# Substitutions in a minibinder against a Streptomyces lactococcin 972 family bacteriocin

## The starting design

The starting design was an 84-residue minibinder directed at a lactococcin 972 family bacteriocin from Streptomyces. No binding was measured; every structure and outcome here came from computational prediction.

Target: MKRTAALVTATAVLTLGTGLTTPAFASTAAITTVRYGSTEAQLDNNPGNGAASWIWVWNPVKPAAVDYEDYNGNVHRLYVDAGHAATTQPPVDIWRIRACQYETNGIGYYFCGNWS

Starting binder: DEVEEVEVENMSPYFSKEEAKRALIEANRQALRESPGAARARAWLVSTEDGDDGYYAHYELDALDADGNVIGEYPIFLFRRRPQ

Computed backbone of the complex, before any changes:
Amino acid sequence: MKRTAALVTATAVLTLGTGLTTPAFASTAAITTVRYGSTEAQLDNNPGNGAASWIWVWNPVKPAAVDYEDYNGNVHRLYVDAGHAATTQPPVDIWRIRACQYETNGIGYYFCGNWS
Amino acid sequence: DEVEEVEVENMSPYFSKEEAKRALIEANRQALRESPGAARARAWLVSTEDGDDGYYAHYELDALDADGNVIGEYPIFLFRRRPQ
């Protein structure tokens, strides 16, 4: 197995968001982190690369996914293999995410925790 | 295994009725563990997808208390991996 976790350095995510403040009523978006089982997922609506939003999902031991919902009510999903991280950059802002984990007993299924 | 009732409404064309029921029974048990007080569950098919890595069927599953109130809502995504 030569797969490695994608580089995710969200360790100072709240502080990075605050470094780009604008006057008075602007606030920097915090990175939203959710967990279910061994799955961890993150949402950033103000990534530093110019994208509208950024989604990340990781699970060290099981296949996993993150659901993310835009402000129009559309739900999308990003899948990741066990031991890996995955990212996507939706062209719209995302208002909530949830982490999902693959479970197996016969045919498998993904089971999700609560929305953020 | 058979003590809890799962109502399955819309069946996916990608899974047999028996396969889907078995997987949804297991997903129901998981949902009941996550929803204290639930007495039963029901599920219905929302959509299907033929994805790159396999076939998906998206069910919505409601966990219900003894009075029939929804006390938990769970998206369940059945998955059959495509042979490599």
């Amino acid at each position: 197995m030569k797969r490695t976790a994608a580089l995710v350095t969200a360790t100072a995510v709240l502080t990075l968001g605050t470094g780009l403040t604008t006057p008075a009523f602007a606030s920097t978006a915090a990175i939203t982190t959710v967990r279910y089982g061994s799955t961890e997922a993150q949402l950033d609506n103000n990534p530093g690369n110019g994208a509208a939003s950024w989604i990340w999902v990781w699970n060290p031991v099981k296949p996993a996914a993150v659901d993310y919902e835009d402000y129009n009510g559309n739900v999308h999903r990003l899948y990741v293999d066990a031991g890996h991280a995955a990212t996507t950059q939706p062209p719209v802002d995302i208002w909530r995410i949830r982490a999902c984990q693959y479970e197996t007993n016969g045919i498998g299924y993904y089971f999700c925790g609560n929305w953020s | 295994d058979e003590v809890e009732e799962v109502e399955v409404e819309n069946m996916s064309p990608y899974f047999s009725k028996e396969e889907a029921k078995r997987a949804l029974i297991e997903a129901n048990r998981q949902a009941l563990r996550e929803s204290p007080g639930a007495a039963r569950a029901r599920a219905w098919l929302v959509s299907t997808e033929d994805g790159d890595d396999g076939y998906y069927a998206h069910y919505e599953l409601d966990a219900l208390d003894a009075d029939g109130n929804v006390i938990g809502e769970y998206p369940i995504f059945l998955f059959r991996r495509r042979p490599q």

The binder's third strand lay alongside a target strand, with Phe77 and Phe79 making backbone hydrogen bonds to target Tyr110 and Gly108. Its first helix covered target Ile107, Tyr109 and Phe111, while Gln30 hydrogen-bonded to target Tyr36, Glu103 and Tyr109. From the second strand, Tyr56 rested against target Tyr79 and Tyr110. Each step modified the current lead, the best design up to that point, beginning with this one.

## Step 1: A27Y, Y56W

With the starting design as the baseline, A27Y and Y56W lowered predicted affinity. Binder Ala27 had sat against target Tyr109, and Tyr56 against target Tyr79 and Tyr110. Larger rings may have crowded these contacts, but the variant could not be placed reliably.

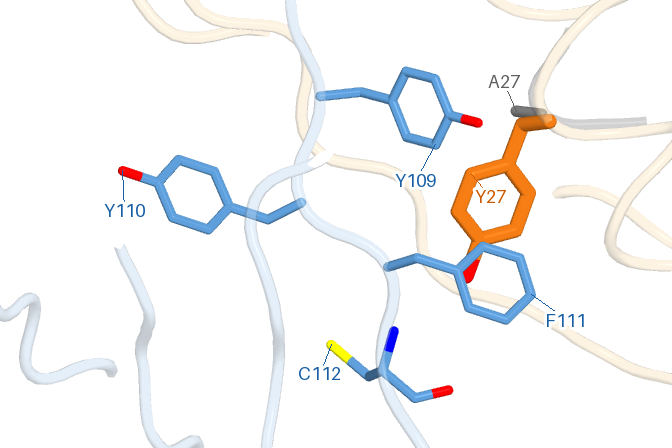
A27Y overlaid on the earlier pose near target Tyr109 and Phe111, with the old side chain gray, the new one orange and target residues blue. The close-ups each come from a single predicted structure, whose polar contacts are dashed; the text follows the consensus of the predictions, so the two can differ.

## Step 2: E19K, L78I

E19K with L78I was flagged as probably looser than the current lead. Binder Glu19 had only grazed target Ile107, and Leu78 target Gly108 and Tyr109. The variant had no dependable pose, and those marginal contacts did not explain the loss.

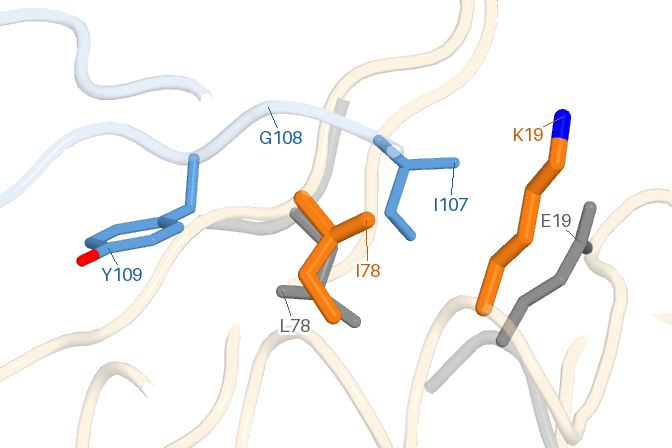
E19K and L78I overlaid on the earlier pose, with target Ile107, Gly108 and Tyr109.

## Step 3: A27L, F79L

Modelling A27L with F79L suggested poorer binding. Leucine added bulk where binder Ala27 met target Tyr109, and removed the Phe79 ring from target Tyr102 and Tyr110. Either could have hurt, though the variant's placement was too uncertain to tell.

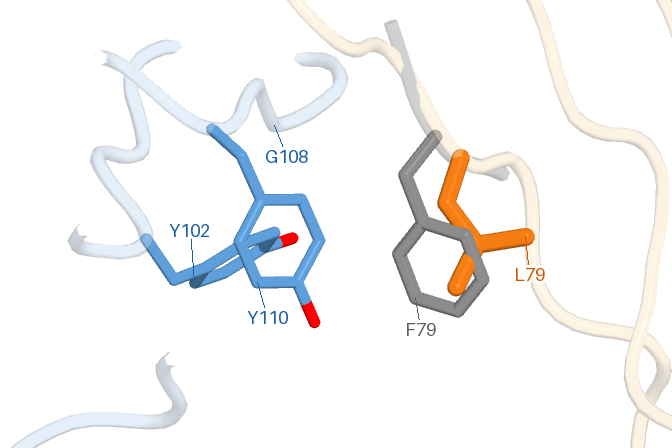
F79L overlaid on the earlier pose, with target Tyr102, Gly108 and Tyr110.

## Step 4: Q30R, G51R, Y74N, P75A

Q30R, G51R, Y74N and P75A together gave a binder predicted to be far tighter, and it became the current lead. Binder Arg30 kept glutamine's hydrogen bonds to target Tyr36 and Tyr109 and formed a salt bridge with target Glu103. Arg51 reached target Tyr79, where glycine had made no steady contact.

Binder Asn74 stayed against target Phe111 and added hydrogen bonds to target Asn114 and the Cys112 backbone. Ala75, which has the backbone NH that proline lacks, also bonded to that backbone, extending the strand pairing. Nearby, binder Ala27 moved from target Tyr109 to Phe111, and Ser35 bonded to target Asn114. The gain could not be assigned to any single substitution.

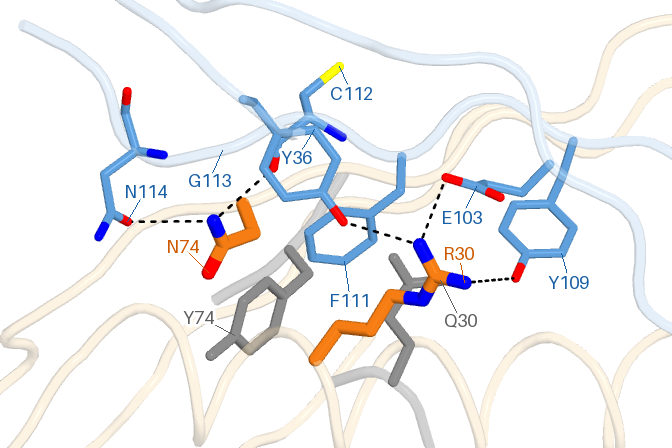
Q30R and Y74N, with target Tyr36, Glu103, Phe111, Cys112 and Asn114.

## Step 5: R22V, R51K

For R22V with R51K, predicted binding deteriorated relative to the current lead. Binder position 22 was peripheral, with either residue just brushing target Asn105. Lys51 scarcely reached target Tyr79, suggesting that arginine's flat guanidinium group suited that ring better.

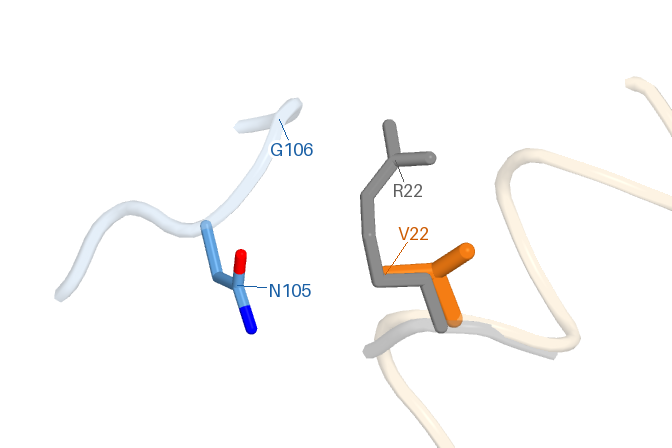
R22V, with target Asn105 and Gly106.

## Step 6: S35E, I76M, F77R, L78V

The modelled interaction of the S35E, I76M, F77R and L78V variant lost a great deal of strength, and no reliable pose emerged. Binder Phe77 had nestled among target Arg77, Cys100, Tyr110 and Cys112, so arginine there plausibly put a positive charge beside another. The other substitutions altered residues that had contacted target Asn114, Tyr109 and Ile107.

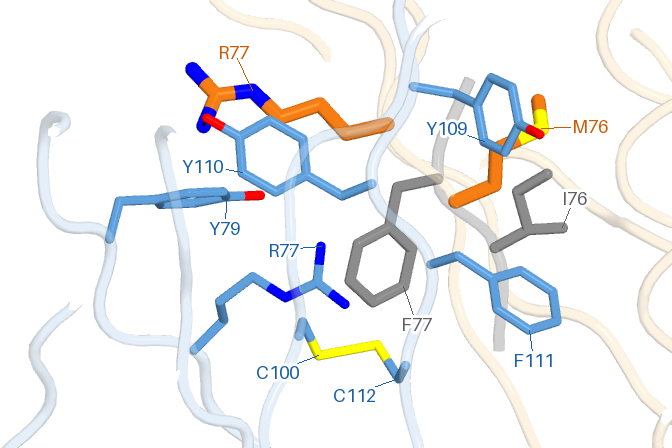
F77R and I76M, with target Arg77, Cys100, Tyr109, Tyr110 and Cys112.

## Step 7: R30V, E60Y

Against the current lead, R30V with E60Y sharply lowered predicted affinity. The binder's position became uncertain. Neither new side chain was charged, so the likely cost was two salt bridges: binder Arg30 to target Glu103, and binder Glu60 to target Arg98.

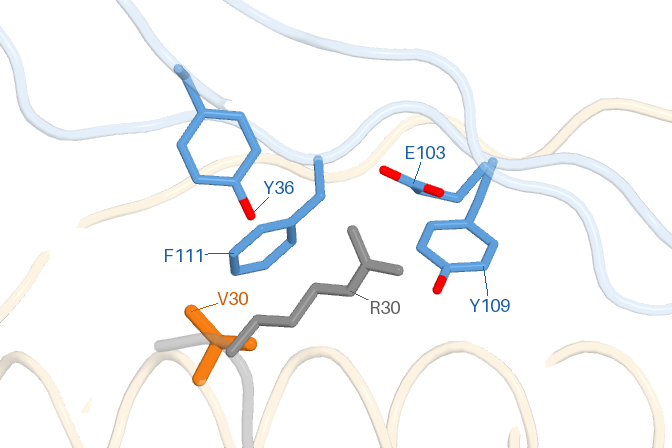
R30V, with target Tyr36, Glu103, Tyr109 and Phe111.

## Step 8: R22H, E34N, I76V, F79H

The combination R22H, E34N, I76V and F79H was flagged as probably much looser. Binder His79 kept the backbone bond to target Gly108, and Val76 still met target Tyr109. However, Asn34 lost glutamate's contact with target Tyr36, and His22 made no lasting contact. Binder Arg30 and Ser35 also lost hydrogen bonds to target Tyr36 and Asn114, suggesting a less secure helix.

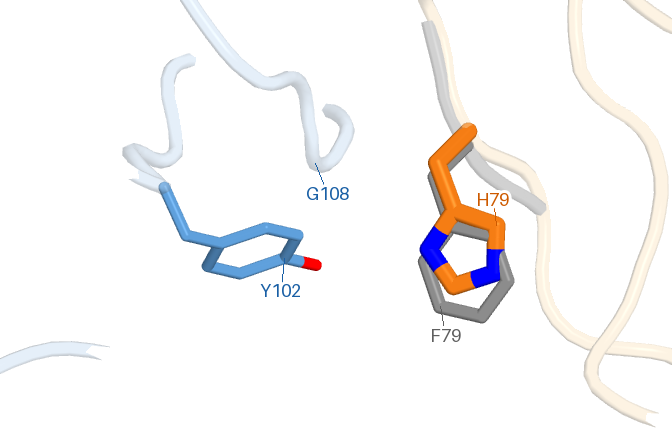
F79H, with target Tyr102 and Gly108.

## Step 9: H58D, N74Y, I76F

Modelling H58D, N74Y and I76F suggested far poorer binding. Binder Asp58 gained a salt bridge to target Arg77, and Phe76 remained against target Tyr109. Tyr74 lay over target Phe111, Gly113 and Asn114 without asparagine's hydrogen bonds, while binder Glu34 and Ser35 lost theirs to target Asn114. Those losses may have outweighed the new charge pair.

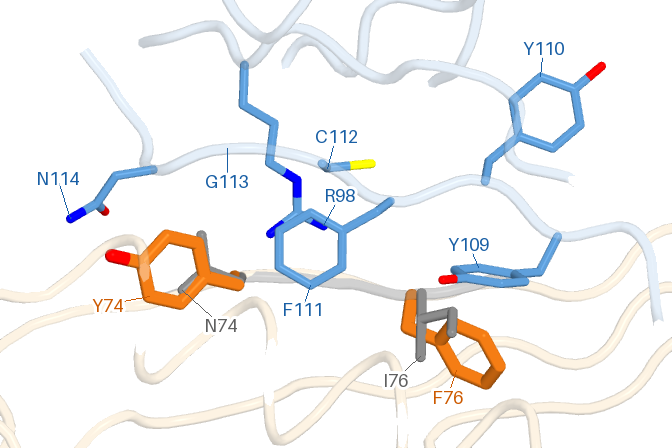
N74Y and I76F, with target Tyr109, Phe111, Cys112 and Asn114.

## Step 10: S35T, I71V

S35T with I71V produced a binder predicted to be tighter, and both were carried forward. Binder Thr35 dropped serine's bond to target Asn114, and position 71 had no steady contact before or after. Binder Glu34 traded a bond to target Asn114 for one to Tyr36, Leu61 met target Phe111, and Arg30 lost its bond to target Tyr109. These mixed changes offered no clear explanation.

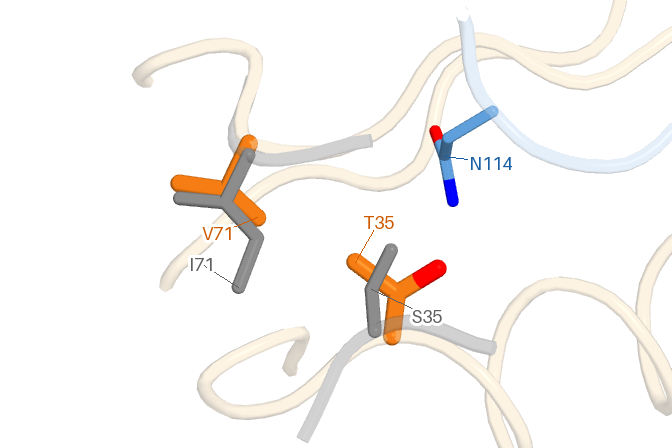
S35T and I71V, with target Asn114.

## Step 11: M11L, L61I, R80K

With M11L, L61I and R80K, predicted binding improved, making this the current lead. Binder Leu11 and Lys80 had no steady target contact, and Ile61 touched target Phe111 less than leucine had. Binder Thr35 gained a hydrogen bond to target Asn114, so the benefit may have been indirect.

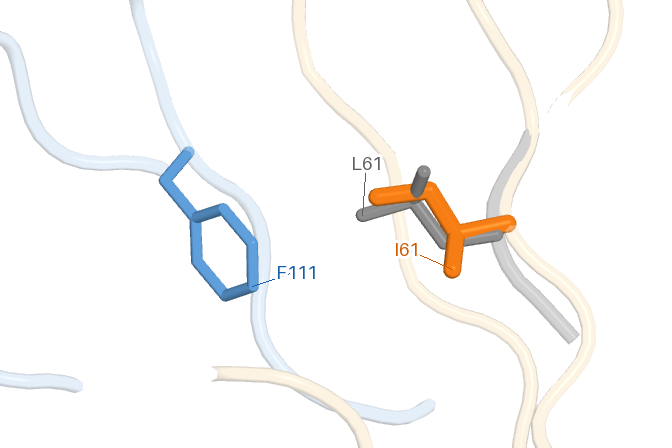
L61I, with target Phe111.

## Step 12: F15M, R51L, E73D, F79L

The F15M, R51L, E73D and F79L variant's modelled interaction was far weaker than the current lead's. The binder shifted, and none of the four new residues held a contact. Binder Glu73 had formed a salt bridge with target Arg96 and touched Asn114 and Trp115, perhaps beyond aspartate's reach. Binder Arg51 and Phe79 had lain against target Tyr79 and Tyr102. The salt bridge from binder Arg30 disappeared too.

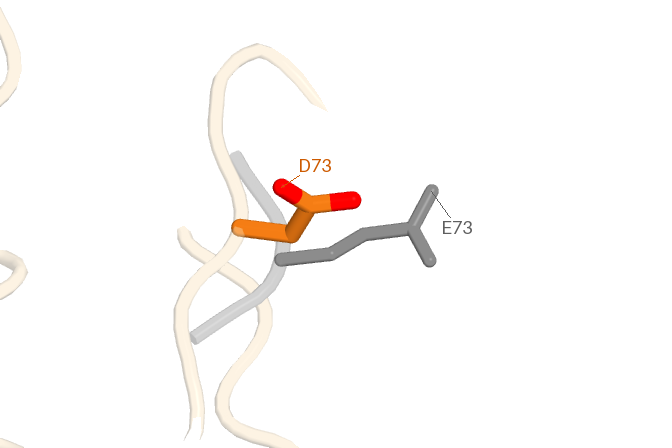
E73D, with the old binder overlaid on the new pose and no target residue near enough to draw.

## Step 13: E26A, N28Q

Taking the current lead as the baseline, E26A with N28Q raised predicted affinity, and both were kept. Neither binder position held a target contact before or after, so the contacts left this unexplained. Alanine and glutamine generally favor helices more than the residues they replaced, and may have steadied the first helix.

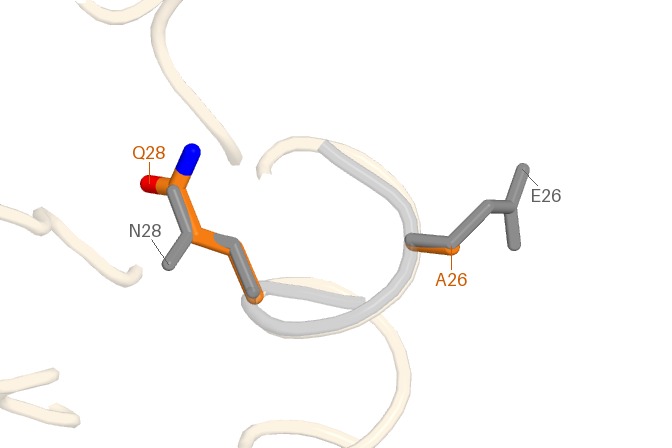
E26A and N28Q, with no target residue near enough to draw.

## Step 14: E19Y, A27P, Y56I, F77L

E19Y, A27P, Y56I and F77L were flagged as probably making the binder much looser. The pose moved, and all four binder positions lost their contacts, including those with target Ile107, Phe111, Tyr79 and Tyr110. Proline may have disrupted the helix, while the changes at 56 and 77 removed both rings flanking target Tyr110.

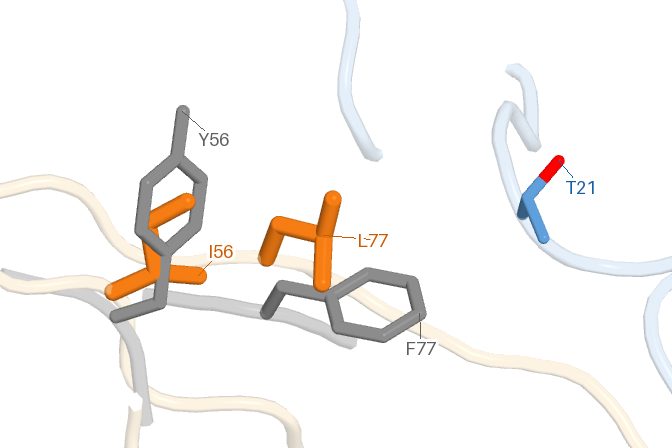
F77L and Y56I, with the old binder overlaid on the new pose near target Thr21.

## Step 15: F15Y, Y56E

Modelling F15Y with Y56E suggested much poorer binding. Binder Tyr15 skimmed target Ile107, as phenylalanine had. Glu56 hydrogen-bonded to target Tyr79 but gave up the aromatic packing against target Tyr79 and Tyr110, which seemed the likelier cause.

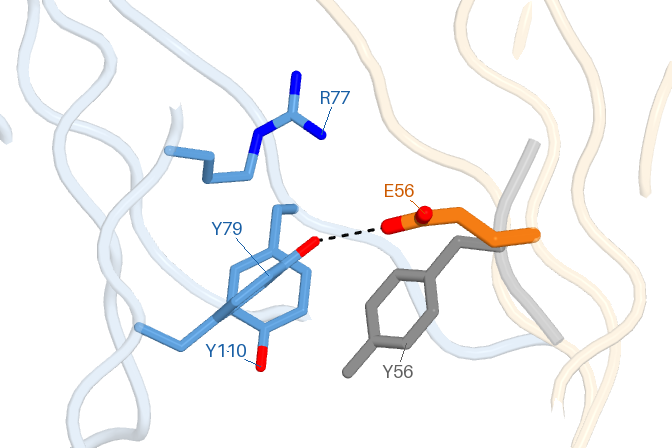
Y56E, with target Arg77, Tyr79 and Tyr110.

## Step 16: R30F, E60F

R30F with E60F gave a binder predicted to be far looser than the current lead. Binder Phe30 lay against target Tyr36 and Phe111 but lacked arginine's hydrogen bond and salt bridge, and Phe60 lost the pairing with target Arg98. Binder Glu34 also let go of target Tyr36. As in step 7, uncharged side chains apparently could not replace these two charges.

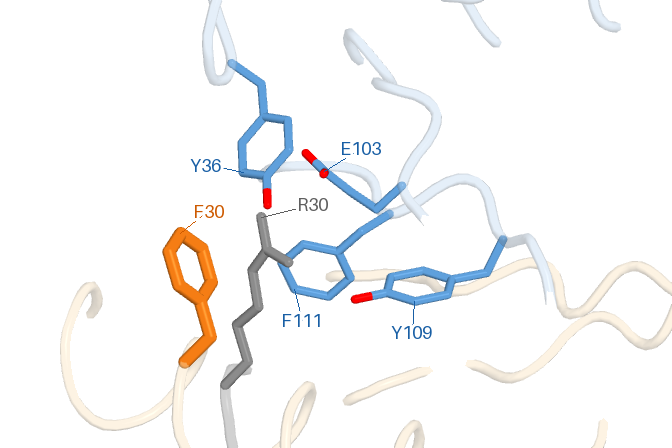
R30F, with target Tyr36, Glu103, Tyr109 and Phe111.

## The final design

The best design came from step 13 and carried the substitutions of steps 4, 10, 11 and 13. Its interface was modelled with confidence, and its predicted binding was far better than the starting design's.

Final binder: DEVEEVEVENLSPYFSKEEAKRALIAAQRRALRETPGAARARAWLVSTEDRDDGYYAHYEIDALDADGNVVGENAIFLFKRRPQ

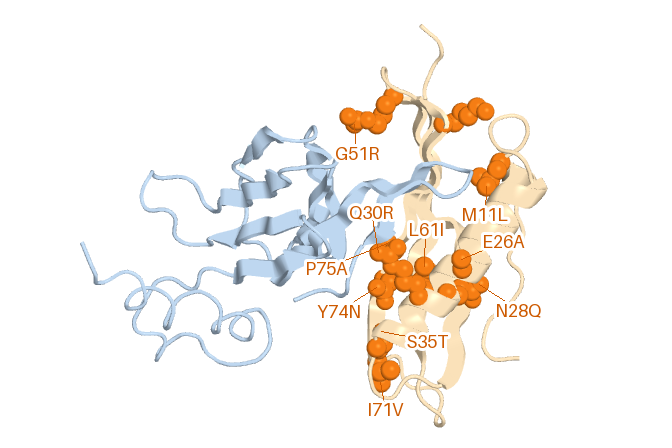
The final complex, with the target pale blue, the binder pale orange and side chains that differ from the start as orange spheres.

## What the target wants from a binder

The predictions favored a binder strand paired with target Gly108, Tyr110 and Cys112, with a free backbone NH at binder position 75 and a small, hydrogen-bonding Asn74. They favored aromatic Tyr56, Phe77 and Phe79 against target Tyr79, Tyr110 and Tyr102, Ile76 against target Tyr109, and a small Ala27 facing target Phe111.

Around this core, they favored long, charged binder side chains: Arg30 for target Glu103 and Tyr36, Glu60 for target Arg98, Glu73 for target Arg96, and Arg51 against target Tyr79.

They disfavored bulk or proline at binder position 27, replacing the three aromatic residues, restoring tyrosine at 74, and neutralizing or shortening those charged side chains. Because substitutions always came in groups, these preferences remained inferences, best supported where several variants agreed.